Side-chain requirements of a minibinder for an archaeal exosome subunit

The target is an exosome subunit from Archaea, with the sequence: MAILHTAMSEIKFLSIRFRAFAQATEIEERVLAAMKFASGTEEVNVTATTGHFGNPITVFETELLKAGQIKNFLGRLAEAHIPENLIGQEEERVDEECAFHFRLDKQKAYLEELALASGRDVIDVRLKVGVYPARREAAVAAIKEWLAD

The starting design is a 68-residue minibinder: SKLKLAKELVEEAKQIPGEEAEIIIYYGNIILKFYDEDDPDDEIDDEFDLKIIELAKEVLKAAKKAAQ

Modelled complex:
């Protein structure tokens, strides 16, 4: 038990999901480019839907499932100094499914910059944490260690 | 391959009681989901996953010794 706990000080992420919206007045190609830059993948799922008042909304979604893709995104995140700006926010950003949430600036992503959002024009990012036991409290602890690193 | 080894370690851990065996099964199944066993170029290279494999070997070795 102690040996396994000591060696398991590193965090494991299982997946990273990205989601952004384009309103009817937005240039969809720009939102798509922002999504591709933020996620680092060309494979972005695009879904047409309607908003509350029947207005057209386009949903852009992608998910990183491969270890190499996840590692590359985490490296880009660290290079942009984003984890440093999330310290102290772990409890509020971890959900009951052991996922850690933050938002990127959609316009800056289009300009090829990773930065935390300061407004409502965002790319939603969801990092699924692999922890044992798979409980929110364990995920919060793992995220605290990861951000302090 | 390390994927074949991971599969064997998970199956072996299923026969052992205790929290350490449960942890091996949990992370071992994650490893088996992440890598394609049919792709010889998709080798386990994640430092965390490699540590899980090494620790699984130690836990299972200890469990076999304790059963003697």

All structures and binding effects described here are computed predictions, not measurements.

With L55R in place, predicted binding is weaker than for the starting design. The mutation puts a positive charge in place of a hydrophobic side chain in the binder's third helix. Neither design docks convincingly, so no contact can explain the difference.

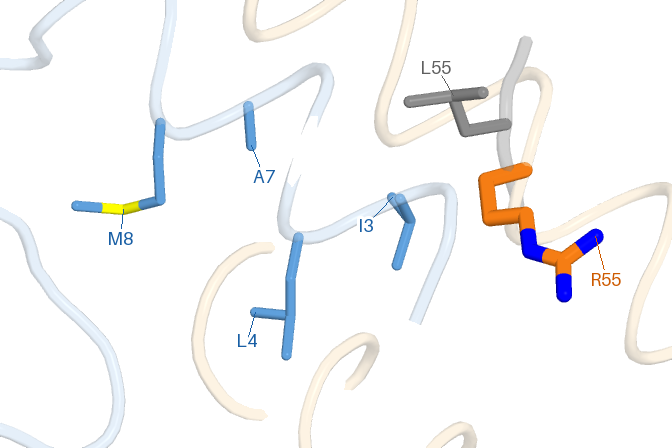
L55R near target Ile3, Leu4, Ala7 and Met8, with the old side chain in gray, the new one in orange and target residues in blue. These views use one predicted model apiece and draw its polar contacts as dashes; the text counts only contacts that most of the models share.

Next, E20M and Y26N are examined together, and predicted binding is diminished. The second helix loses an acid and an aromatic ring, but without a reliable complex neither loss can be held responsible.

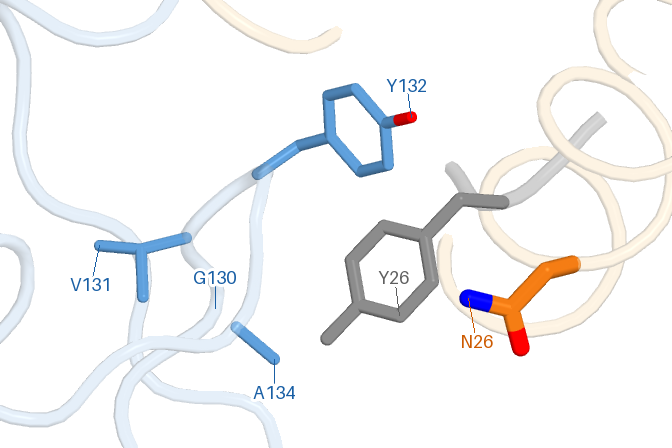
Y26N near target Gly130, Val131, Tyr132 and Ala134.

The predicted effect of Y26L on binding is negative. Leucine keeps the position hydrophobic but lacks the ring and hydroxyl. Docking is still uncertain, so this only hints that tyrosine is preferred.

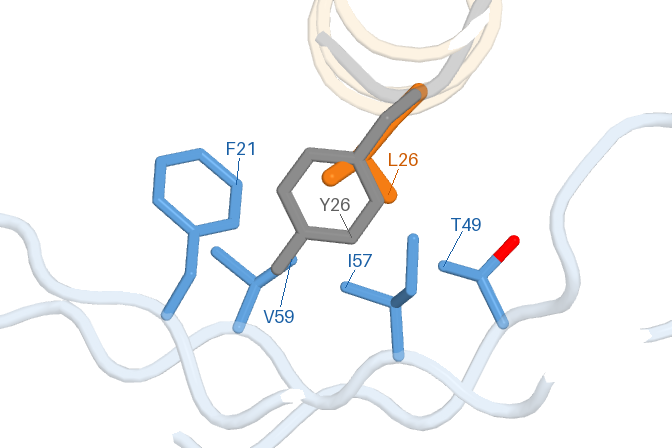
Y26L, with the old binder superposed on the new pose, near target Phe21, Thr49, Ile57 and Val59.

With E19A and E47Y in place, modelled binding is weaker than for the starting design. The second and third helices each lose a negative charge, and again no dependable interface emerges.

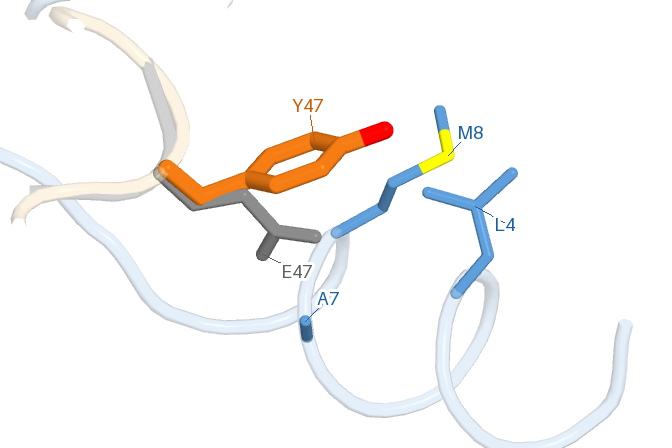
E47Y, with the old binder superposed on the new pose, near target Leu4, Ala7 and Met8.

The next variant combines F34Q and L55E. Predicted binding is greatly enhanced, and a defined complex appears. Binder Gln34, at the end of the second helix, hydrogen-bonds to target Lys12 and the backbone of Phe13 and Leu14. It also rests against target Lys66 and Ala67, forming a main-chain hydrogen bond with the latter. An amide can both donate and accept hydrogen bonds, which plausibly suits this exposed backbone better than phenylalanine does. Binder Glu55 lies against Ile3 and hydrogen-bonds to Thr6 in the target's N-terminal helix. The variant does not separate the two contributions, and both mutations are carried forward in what becomes the current lead.

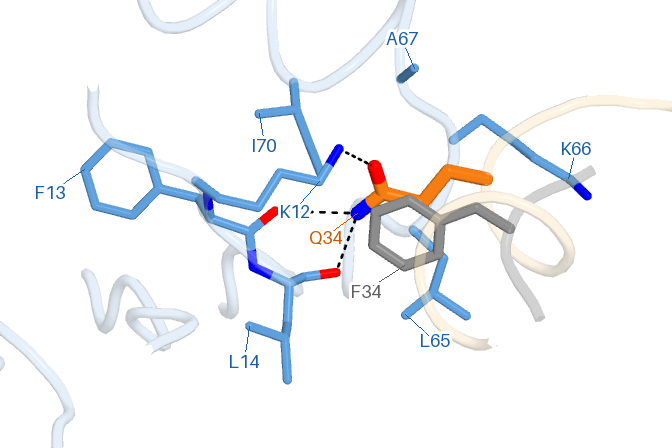
F34Q near target Lys12, Phe13, Leu14, Leu65, Lys66, Ala67 and Ile70.

The computed effect of F48S on binding is about neutral. In the third helix, Phe48 covers target Glu10, Ile11 and Lys12 and hydrogen-bonds to Glu10 through its backbone, whereas serine only grazes Glu10. Binder Ile23 meanwhile reaches target Leu4, and binder Asp46 forms a salt bridge with target Lys71. These gains may offset the lost ring, but the mutation is not kept.

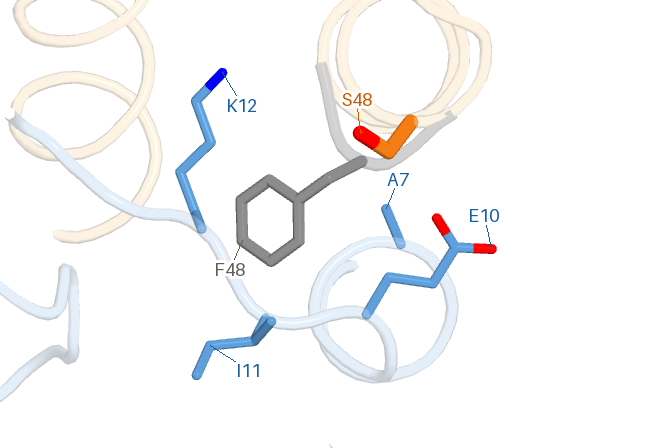
F48S near target Ala7, Glu10, Ile11 and Lys12.

With K57I in place, predicted binding is stronger than for the current lead. Neither side chain at this third-helix position makes a lasting contact with the target, although binder Ile23 gains one with target Leu4. The benefit is presumably indirect, perhaps through the binder's own packing, and the contacts do not establish its cause. K57I joins F34Q and L55E in the current lead.

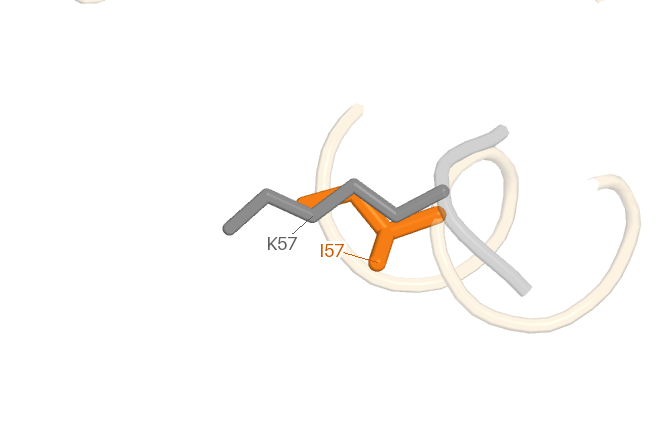
K57I, with no target residue close enough to be drawn.

K2L and I16F are examined next, and predicted binding is essentially unaffected. The positions lie in the first helix and the following loop, and neither engages the target before or after. Binder Glu20 settles against target Met1, while binder Lys51 and Glu55 lose their contacts with target Thr6, with no evident net cost.

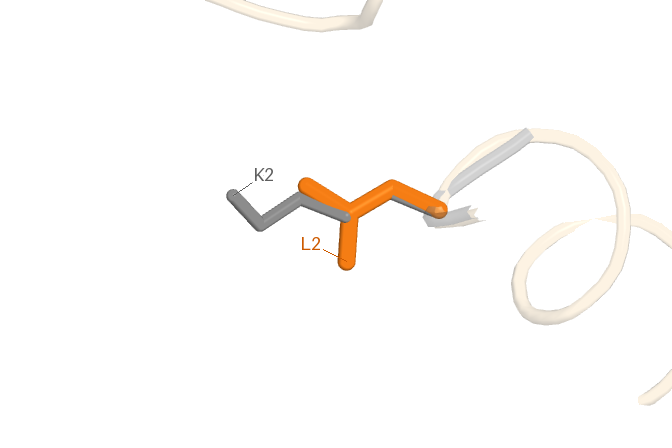
K2L, with no target residue close enough to be drawn.

The modelled effect of E47M on binding is neutral. Binder Glu47 sits near the like charge of target Glu10, which methionine only brushes. Removing a repulsion might be expected to help, but it may be weak to begin with, and the hydrogen bond from binder Glu55 to target Thr6 also disappears.

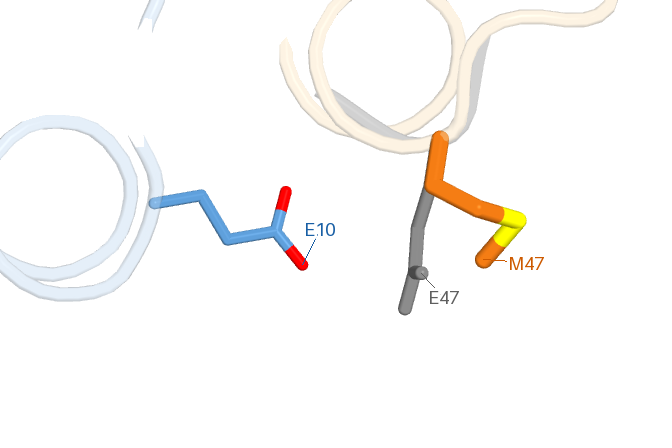
E47M near target Glu10.

With E20F and E22I in place, predicted binding is far weaker than for the current lead. Binder Glu20 only skims the target's first three residues, and phenylalanine there leans on Met1. Binder Glu22 both lies against target Tyr132 and hydrogen-bonds to it, while isoleucine keeps only the packing. The bond from binder Glu55 to target Thr6 is lost too, but since neutral variants also lose it, the missing bond to Tyr132 is the likelier cause. A penalty from Phe20 cannot be excluded.

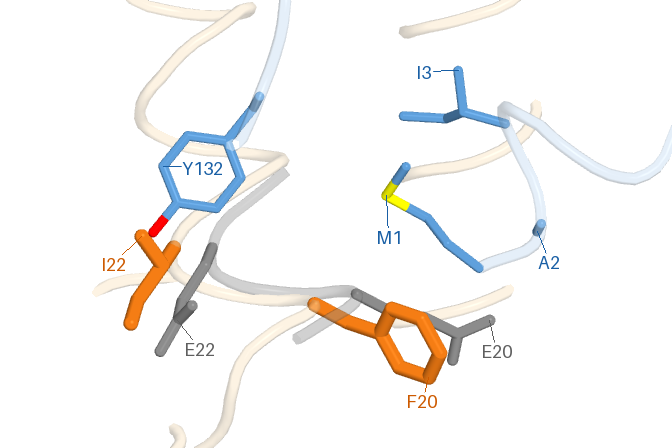
E20F and E22I near target Met1, Ala2, Ile3 and Tyr132.

Q34V is then examined with F48H, and predicted binding is sharply diminished. Valine loses all the hydrogen bonds of Gln34 and makes only glancing contact with target Leu65 and Lys66. His48 stays against target Thr6, Glu10 and Lys12 but gives up Ala7 and Ile11. Binder Tyr26, Lys33 and Tyr35 lose their hold on target Gly130, Lys66 and Ala67, respectively, despite new salt bridges from binder Asp42 and Asp46 to target Lys66 and Lys12. Because position 48 tolerated serine in the earlier lead, suspicion falls mainly on Q34V.

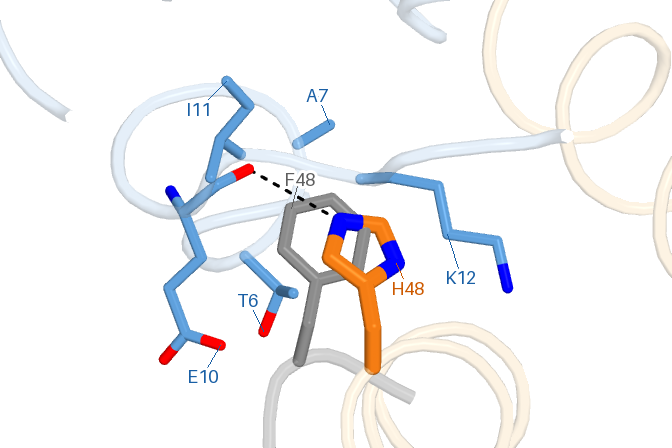
F48H near target Thr6, Ala7, Glu10, Ile11 and Lys12.

The predicted effect of Q34N with E55Y is strongly negative. Asparagine keeps the amide on a shorter side chain, bonding to the backbone of target Leu14 and Leu65 but no longer to Lys12, Phe13 or Ala67. Tyr55 trades target Ile3 and Thr6 for Met1 and Leu4. The binder shifts, bringing its Tyr27 and Phe48 onto target Met8 and losing contacts at Gly130 and Lys66. Either the shorter amide or the bulky ring could drive this movement.

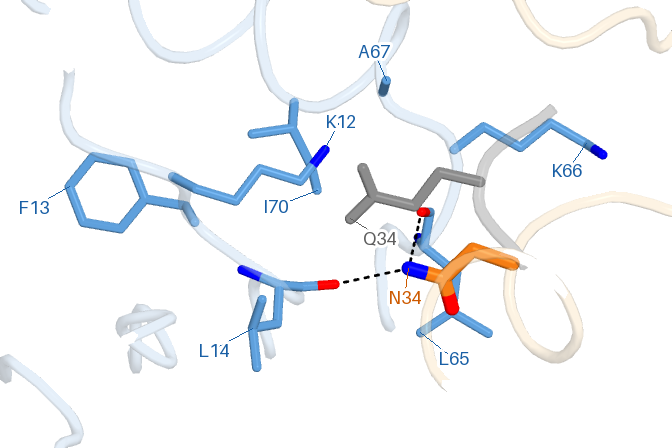
Q34N near target Lys12, Phe13, Leu14, Leu65, Lys66, Ala67 and Ile70.

With I23K and F48L in place, computed binding is weaker than for the current lead. Binder Ile23 nestles among target Ile3, Leu4 and Tyr132, whereas lysine keeps Tyr132 but exchanges the aliphatic pair for Met1. Leu48 retains target Glu10, Ile11 and Lys12 but loses Thr6 and Ala7, and binder Lys51 also leaves Thr6. Given the earlier tolerance at position 48, placing a charge beside a hydrophobic patch is the more plausible cost, though it is not tested alone.

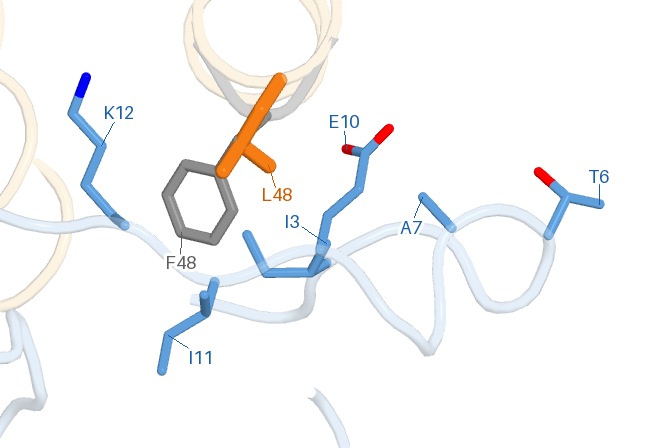
F48L near target Ile3, Thr6, Ala7, Glu10, Ile11 and Lys12.

Here E20A and Q34D are examined, and predicted binding is greatly diminished. Ala20, like the glutamate it replaces, scarcely meets the target. Asp34 is short and cannot donate a side-chain hydrogen bond, and it merely grazes target Lys12 and Lys66. The surrounding contacts rearrange as they do in the Q34V variant, which points to the loss of glutamine as the shared cause.

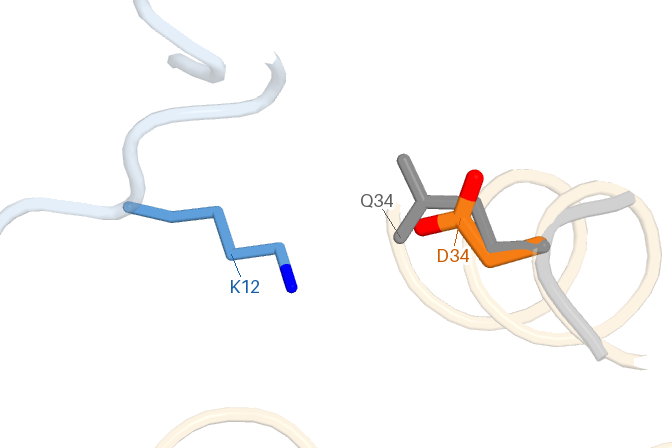
Q34D, with the old binder superposed on the new pose, near target Lys12.

The predicted effect of E20I on binding is neutral. Isoleucine replaces the faint contacts of glutamate with packing against target Leu4, to no clear advantage. Position 20 thus appears permissive, which adds indirect weight to E22I and Q34D as the costly partners in the earlier pairs.

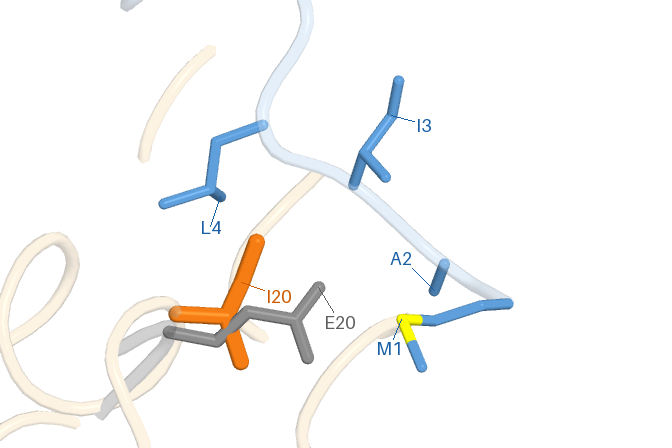
E20I near target Met1, Ala2, Ile3 and Leu4.

With K33E and Q34E in place, predicted binding is much weaker than for the current lead. Glu33 loses the backbone hydrogen bond that Lys33 makes to target Lys66. Glu34 has the reach of glutamine and forms a salt bridge with target Lys12, but the bonds to Phe13, Leu14 and Ala67 vanish. Charge pairing seems a poor substitute for the amide, although K33E may share the cost.

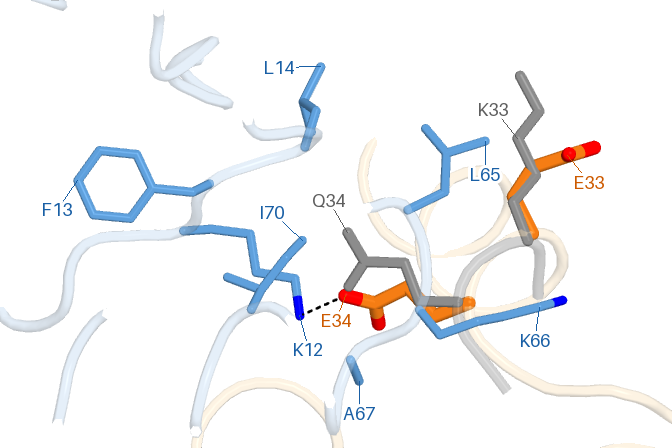
K33E and Q34E near target Lys12, Phe13, Leu14, Leu65, Lys66, Ala67 and Ile70.

Q34M is examined on its own, and predicted binding is severely diminished. Methionine is similar in length to glutamine, lies against target Lys12, Leu14 and Ala67, and preserves the main-chain bond to Ala67. The side-chain hydrogen bonds are gone, however, and binder Tyr26 leaves target Gly130. This single mutation is the clearest evidence that the site needs polar bonding as well as filling.

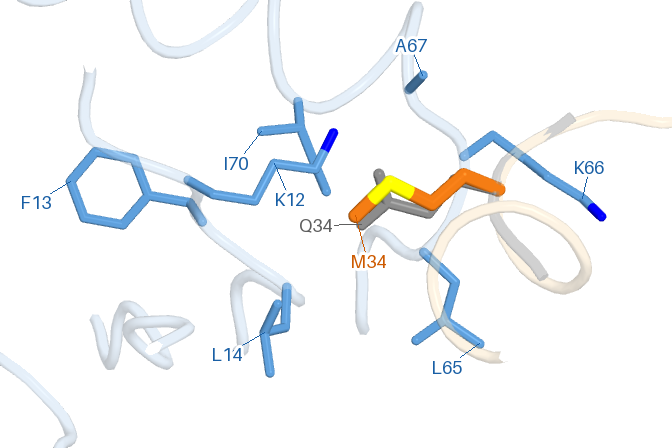
Q34M near target Lys12, Phe13, Leu14, Leu65, Lys66, Ala67 and Ile70.

The best design overall carries F34Q, L55E and K57I, and is predicted to bind far better than the starting design, through a confidently modelled interface. Its sequence is: SKLKLAKELVEEAKQIPGEEAEIIIYYGNIILKQYDEDDPDDEIDDEFDLKIIEEAIEVLKAAKKAAQ

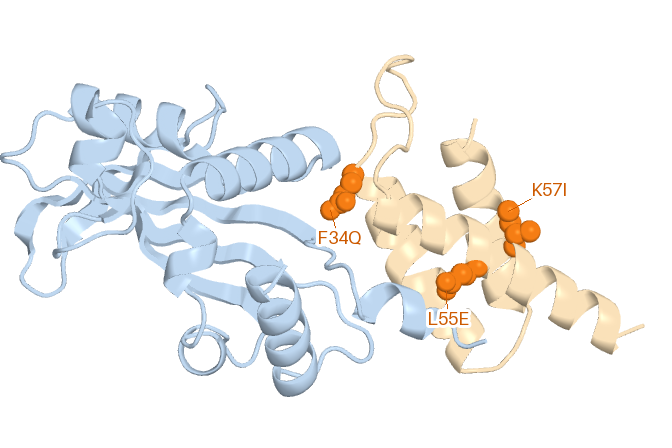
The final complex, with the target in pale blue, the binder in pale orange and side chains that differ from the start as orange spheres.

The predictions favor, above all, glutamine at binder position 34, where a long, neutral amide bonds to target Lys12 and the backbone of Phe13 and Leu14. Every variant that replaces it with a shorter, acidic or hydrophobic residue fares far worse. On the same helix, paired mutations suggest keeping a hydrogen-bonding side chain such as Glu22 for target Tyr132, and a hydrophobic one such as Ile23, rather than a charge, for target Ile3 and Leu4. Binder Tyr26 and Tyr27 bond to the backbone of target Val131 and Gly130, respectively, though neither is varied in the docked design.

On the third helix, binder Asp49 pairs with target Lys12, and Glu55 meets target Ile3 and Thr6. The variants with arginine or tyrosine at position 55 fare worse, but the value of glutamate is never isolated. Isoleucine is favored over lysine at position 57, away from the interface. Positions 20, 47 and 48 each tolerate a substitution, and added hydrophobicity at 20 or 47 brings no predicted gain. What the predictions most consistently disfavor is trading the hydrogen bonds of Gln34 for nonpolar contact or a salt bridge.